Client: The target is a YbjN domain-containing protein from Myxococcota: MSTPVLEALRELLDEDLDGVTSTPEGLRAVADARWGEVTLGIDQDEDGPDADEIALRVSAAIAPPAGAGHELLLWALSTNTQYWAVKIGLTEDGMLLVHADLDADGPEPDGLLAADVMDRVESILQLLDEDLSEWCLVHGFGTPAQRARWESRRPERALDEDDDDDEE

The starting minibinder is: SNAGMTEAELRRMVERNADQLLEQFHGDALAVAESMLGIAQFRGVDVEDYAKVLAELDPDLADELRRVAREAAA

Predicted structure:
Amino acid sequence: MSTPVLEALRELLDEDLDGVTSTPEGLRAVADARWGEVTLGIDQDEDGPDADEIALRVSAAIAPPAGAGHELLLWALSTNTQYWAVKIGLTEDGMLLVHADLDADGPEPDGLLAADVMDRVESILQLLDEDLSEWCLVHGFGTPAQRARWESRRPERALDEDDDDDEE
Amino acid sequence: SNAGMTEAELRRMVERNADQLLEQFHGDALAVAESMLGIAQFRGVDVEDYAKVLAELDPDLADELRRVAREAAA
């Protein structure tokens, strides 16, 4: 069930995220990442704060890369010590869940909260696309198709200089 | 042993994985199968045990998972 806070937040995010939809559990959007389509979630924790506070969780779930197994667990635990607000978890269904919690003054969301949500979205996607994908490529994880997808979608900074044309 | 997972637990996980991944990838069997391989390996589930359960739901997808697993092992 959508909350009044999430309904108002959806309107604020409409300029920054395409296709934000409401579901019984929260807001959902799709991002096109090096991992293919990734579903983003924005959920409200109604149990903790009083009426003057808003507590949100921003998240993304992906399937683990092929072949990584135990090494992925070690990587995730180490990575969790390096990021202030973003954490890597595991769902009961075997998916990796990358998430960030944030709080704001309420009772109504504003543009500052929407900007904070987008900062969390960007941090989550950066972890997936730059940290995890590159870790997989360096360590040889992923099927050939997964690796090809990650290589073809490498961030523009690197791809601009690796255009594979004969430039000096 | 599938990381201490009972047969019923494995079945529920495979069913939820299939539902979520087929929707996410719009039925792209290769992308779904690659994701399922990663899930099975990450959870310590024997890929053939995963595939046998999957075959009860979607035998073509189970065949794709087996193929992807063989290629990854080669």

Consultant: Every structure and binding change here is a computer model's prediction, not a measurement.

Client: Binder L30, in helix 2, grazes target A145. Does L30G sacrifice binding strength?

Consultant: No, predicted strength is preserved. Glycine has no lasting target contact, so the leucine probably contributes little. The starting design remains the parent.

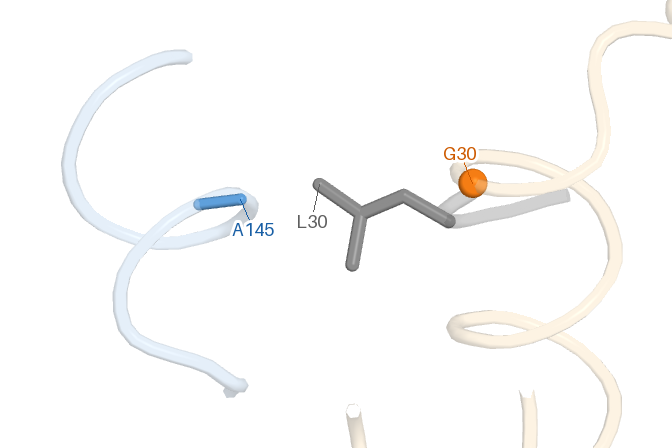
L30G near target A145, with the old side chain gray, the new one orange and target residues blue. Dashes in these pictures mark polar contacts in a single prediction; a bond that most other predictions lack is treated as absent in the text.

Client: Binder E34 hydrogen-bonds to target T143, touches Q146 and forms a salt bridge with R149. Binder Q41 hydrogen-bonds to target G67's backbone. Does E34I/Q41N reduce affinity?

Consultant: Yes, predicted affinity drops sharply, and no reliable bound structure emerges. Isoleucine cannot make glutamate's polar contacts, and asparagine may fall short of G67; either could matter.

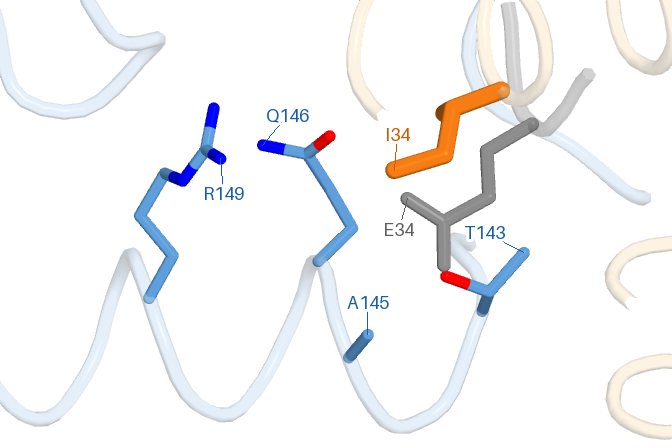
E34I with target T143, Q146 and R149.

Client: In helix 1, binder M13 rests against target D93, and F25 brushes target W35. Imagine the parent with M13R/F25Y. How would affinity compare?

Consultant: It is predicted to be comparable. R13 hydrogen-bonds to target E92's backbone and Y25 skims target W35 and E37, while binder R43 loses target G94. Gains and losses may cancel.

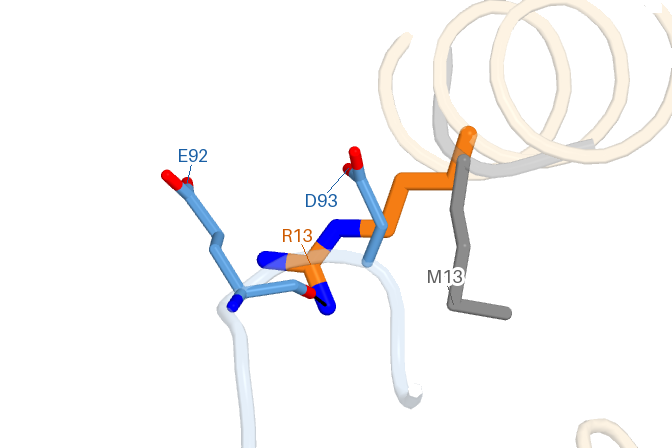
M13R with target E92 and D93.

Client: Binder Q41 bonds to target G67's backbone. How would you characterise Q41R?

Consultant: Predicted binding is impaired, and the pose becomes uncertain. A longer, charged side chain may suit this target loop less well than glutamine's neutral amide.

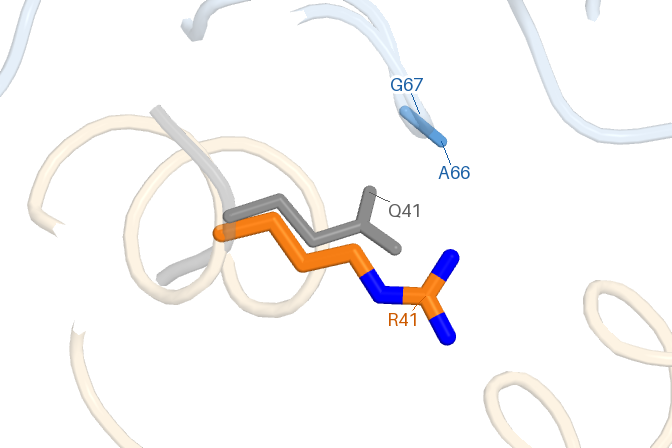
Q41R beside target A66 and G67.

Client: Binder F42, in helix 2, sits among target P64, L72, L73, L90 and L96. Is F42V worse at binding than the parent?

Consultant: No, it is predicted to be far better, and becomes the parent. Valine keeps those neighbours except L96 and adds G69. Binder L21 gains target M95, although binder I39 loses it and E34 loses its salt bridge. A compact hydrophobic group probably fits this pocket more comfortably than a ring.

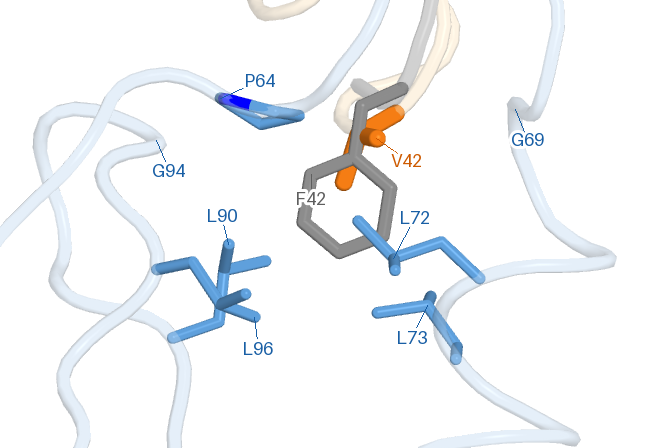
F42V among target P64, L72, L73 and L90.

Client: With binder V42 in that pocket and Q41 bonded to target G67, would Q41N/V42D bind less well?

Consultant: Yes, far less well in the prediction, with no dependable pose. Burying a charge among leucines is probably costly, though the shortened residue 41 may share the blame.

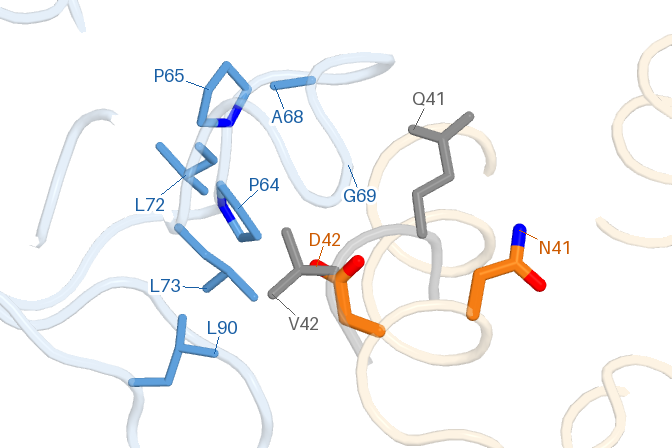
Q41N/V42D near target P64, L72, L73 and L90.

Client: Binder R16 forms a salt bridge with target D93, and E34 contacts target T143 and Q146. Does R16W/E34T sacrifice strength?

Consultant: Yes, a great deal of predicted strength. W16 touches D93 without pairing charges, T34 retains only Q146, and binder V42 loses target L90. The missing polar bonds are plausible causes, but the mutations cannot be separated.

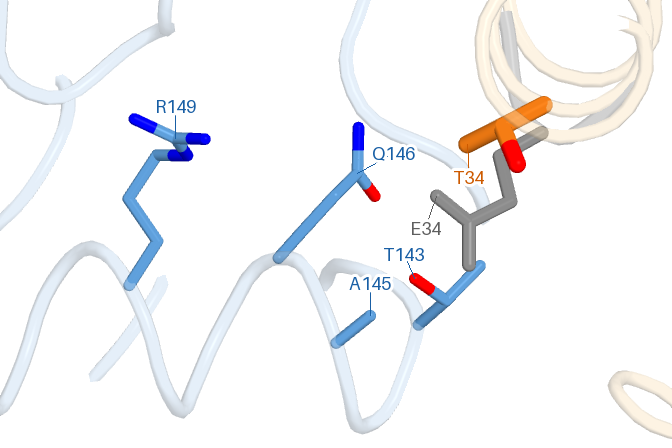
E34T with target T143 and Q146.

Client: Binder A31 has no regular target partner, while E34 hydrogen-bonds to target T143. Does A31S/E34L reduce affinity?

Consultant: Yes, modelled affinity decreases. S31 finds no partner either, and L34 touches T143 without bonding. Other substitutions could behave differently: leucine may simply fit poorly, or serine may weaken the helix.

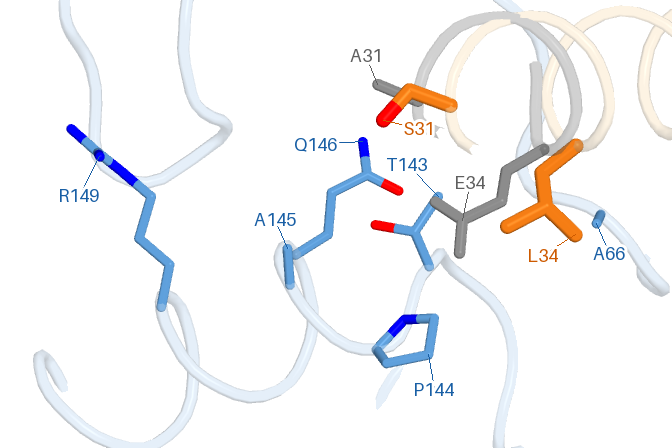
A31S/E34L near target T143, Q146 and R149.

Client: Binder G38, in helix 2, lightly touches the target's P64, P65 and A66 loop. How would a version with just G38S compare?

Consultant: Its predicted affinity is much lower. Serine hydrogen-bonds to all three backbones, but binder L37 loses target A66 and E34 loses target Q146. Even a small side chain may disturb the helix's close approach, outweighing the new bonds.

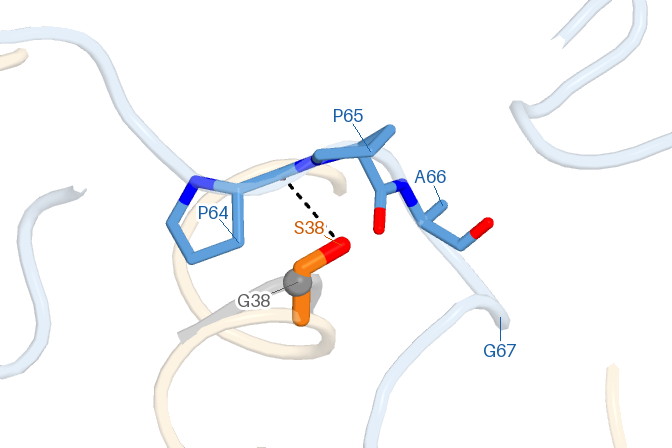
G38S against target P64, P65 and A66.

Client: Binder R43 hydrogen-bonds to target E92's backbone and lies against G94; binder E34 holds target T143. What is the outcome of E34L/R43H?

Consultant: Severely impaired binding is predicted, without a trustworthy pose. Histidine probably lacks arginine's reach, but E34L also appeared in the earlier losing pair, so R43H's share is unclear.

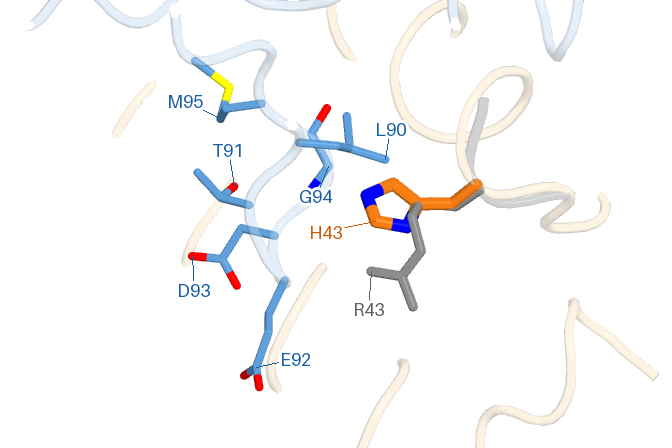
R43H, overlaid on the parent's pose, near target E92 and G94.

Client: Binder S35 grazes target A63 and P64, next to E34 on target T143. Is E34Y/S35M worse than the parent?

Consultant: No, it is computed to be equivalent, so the parent stays. Y34 rests on T143 and M35 on A63. New hydrogen bonds, from binder Q24 to target T39 and binder V42's backbone to target H70, may offset the lost ones. Glutamate at 34 appears replaceable.

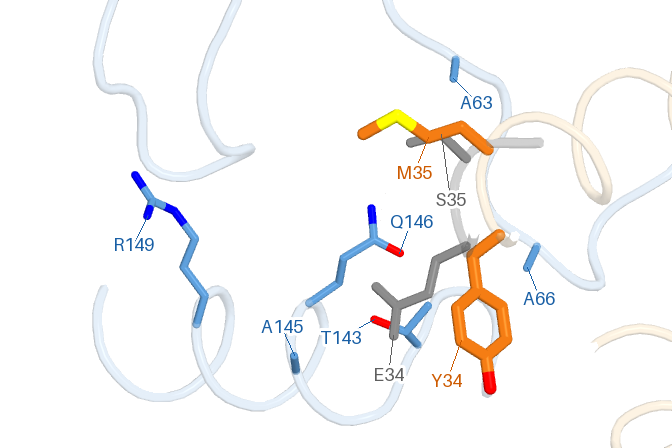
E34Y/S35M with target A63 and T143.

Client: Binder Q20, in helix 1, touches target M95, and A31 has no steady partner. Would Q20F/A31K bind less well?

Consultant: No, it is expected to bind better, and becomes the parent. F20 spans target T39, A61 and M95, and K31 forms a salt bridge with target E37. Binder Q24 gains hydrogen bonds to T39 and A61's backbone, and binder F25 meets E37. Both covering the target's strands and pairing charges could help.

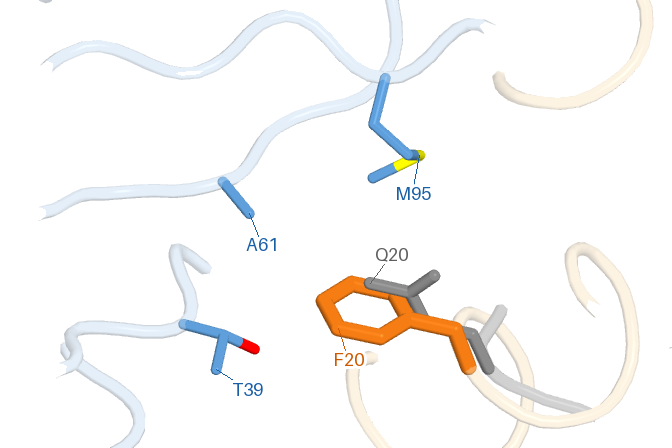
Q20F with target T39, A61 and M95.

Client: Binder S35 skims target A63 and P64, and binder V68, in helix 4, skims target T143. Does S35L/V68N sacrifice strength?

Consultant: Yes, predicted strength falls steeply and the pose is unresolved. Such light contacts don't explain it. Methionine was tolerated at 35, so size alone is an unlikely cause; leucine's branching or a disturbed binder fold might be responsible.

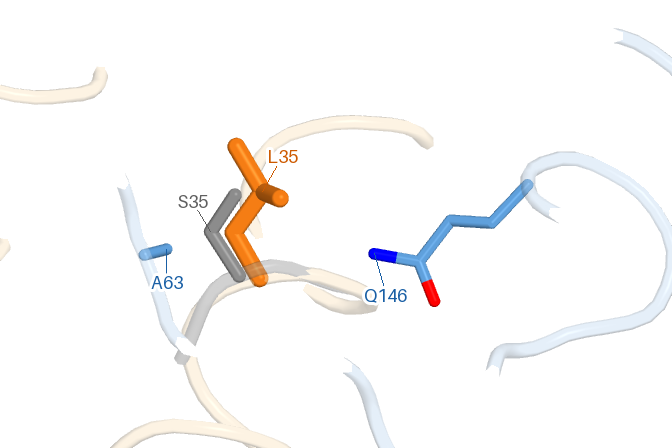
S35L near target A63 and Q146.

Client: Binder M13 touches target D93, and R16 now forms salt bridges with target E92 and D93. Does M13H/R16H reduce affinity?

Consultant: Yes, predicted affinity decreases greatly. Both histidines contact D93, H16 through a hydrogen bond, but the salt bridges vanish and binder L21, Q24 and I39 lose contacts. Mostly neutral histidine probably serves this acidic loop poorly.

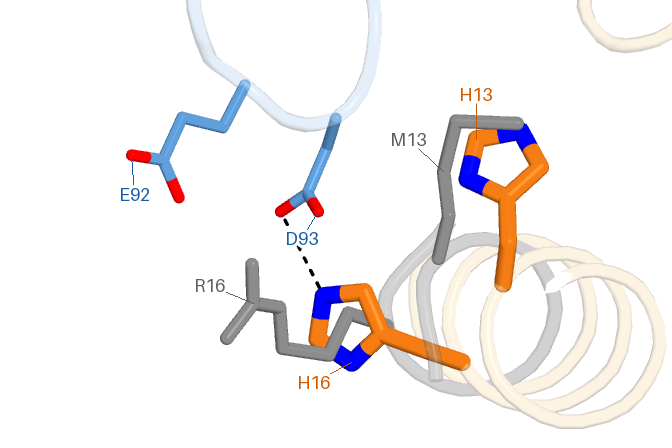
M13H/R16H with target E92 and D93.

Client: Binder F20 covers target T39, A61 and M95, while L30 brushes target A145. How would F20Y/L30V compare?

Consultant: Modelled affinity is lower. Y20 keeps only M95, V30 has no lasting contact, and binder Q24 loses its bond to A61. Since glycine was tolerated at 30, I suspect tyrosine's hydroxyl displaces the ring, though valine could also strain its helix.

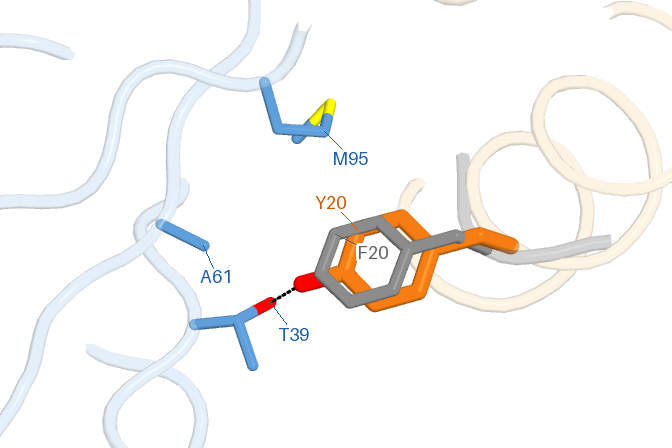
F20Y with target T39, A61 and M95.

Client: Binder E71, in helix 4, makes no consistent target contact. How would you characterise E71R?

Consultant: Predicted binding is essentially unchanged, and the parent stays. Arginine makes no contact either, so the charge reversal is probably too remote to matter.

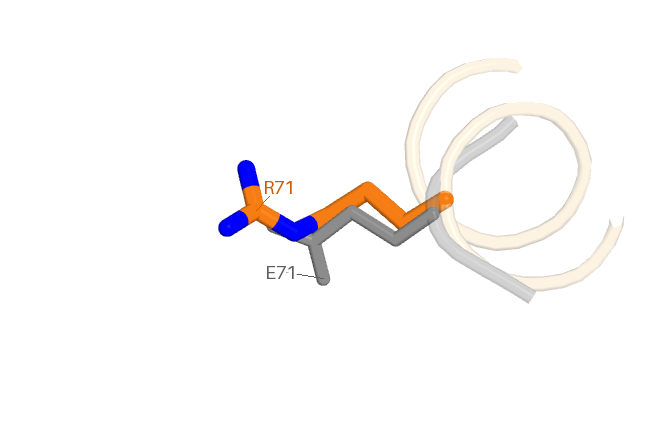
E71R, with no target residue close enough to draw.

Client: Binder loop residue H26 has no steady partner in this parent, and E34 contacts target T143 and Q146. Is H26N/E34Q worse?

Consultant: No, it is predicted to be better, and is kept. N26 has no partner, Q34 only touches T143, and binder L37, I39 and V42 each lose a contact, so contacts don't explain the gain. Removing a negative charge near an acidic target might help, but this step isolates neither mutation.

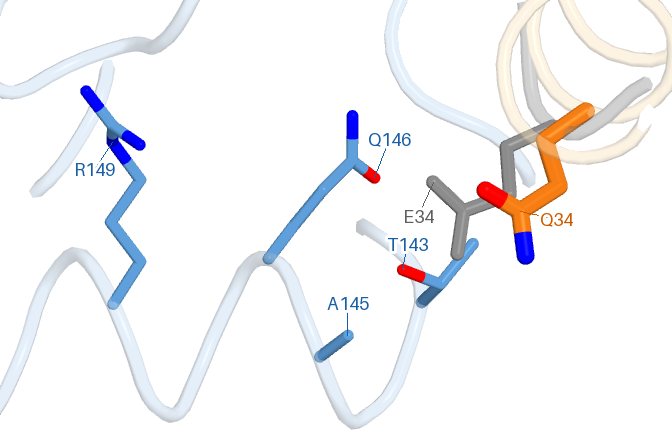
E34Q with target T143, Q146 and R149.

Client: Which design is best overall?

Consultant: The one carrying Q20F/H26N/K31 in place of A31, together with E34Q/F42V. It has a confidently modelled interface and is predicted to bind far better than the start: SNAGMTEAELRRMVERNADFLLEQFNGDALKVAQSMLGIAQVRGVDVEDYAKVLAELDPDLADELRRVAREAAA

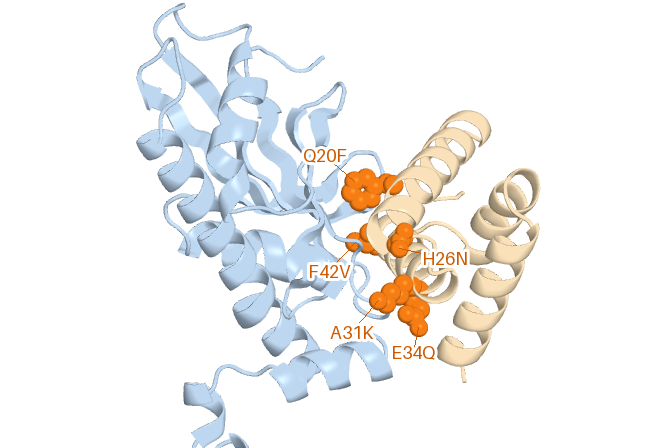
The final complex, with the target pale blue, the binder pale orange and mutated side chains as orange spheres.

Client: What does this target want from a binder?

Consultant: On helix 2, the predictions favor a compact hydrophobic residue at 42 for the target's P64, L73 and L90 pocket, glycine at 38 against its loop, and glutamine at 41 for G67's backbone. Single mutations support these three choices. Binder I39 adds hydrophobic contact with target A63 and M95.

Paired mutations suggest phenylalanine at 20 over the target's strands, supported by binder Q24's hydrogen bonds, and positive charges facing the target: R16 at D93, K31 at E37 and R43 at E92's backbone. Glutamine at 34 accompanies a gain, while isoleucine, leucine and threonine there appear only in losing pairs.

The predictions disfavor serine at 38, arginine at 41, a bulky ring at 42 and, less certainly, a charge at 42, tyrosine at 20 or replacing either interface arginine. Extra hydrogen bonds do not ensure better predicted binding; fit seems to matter more.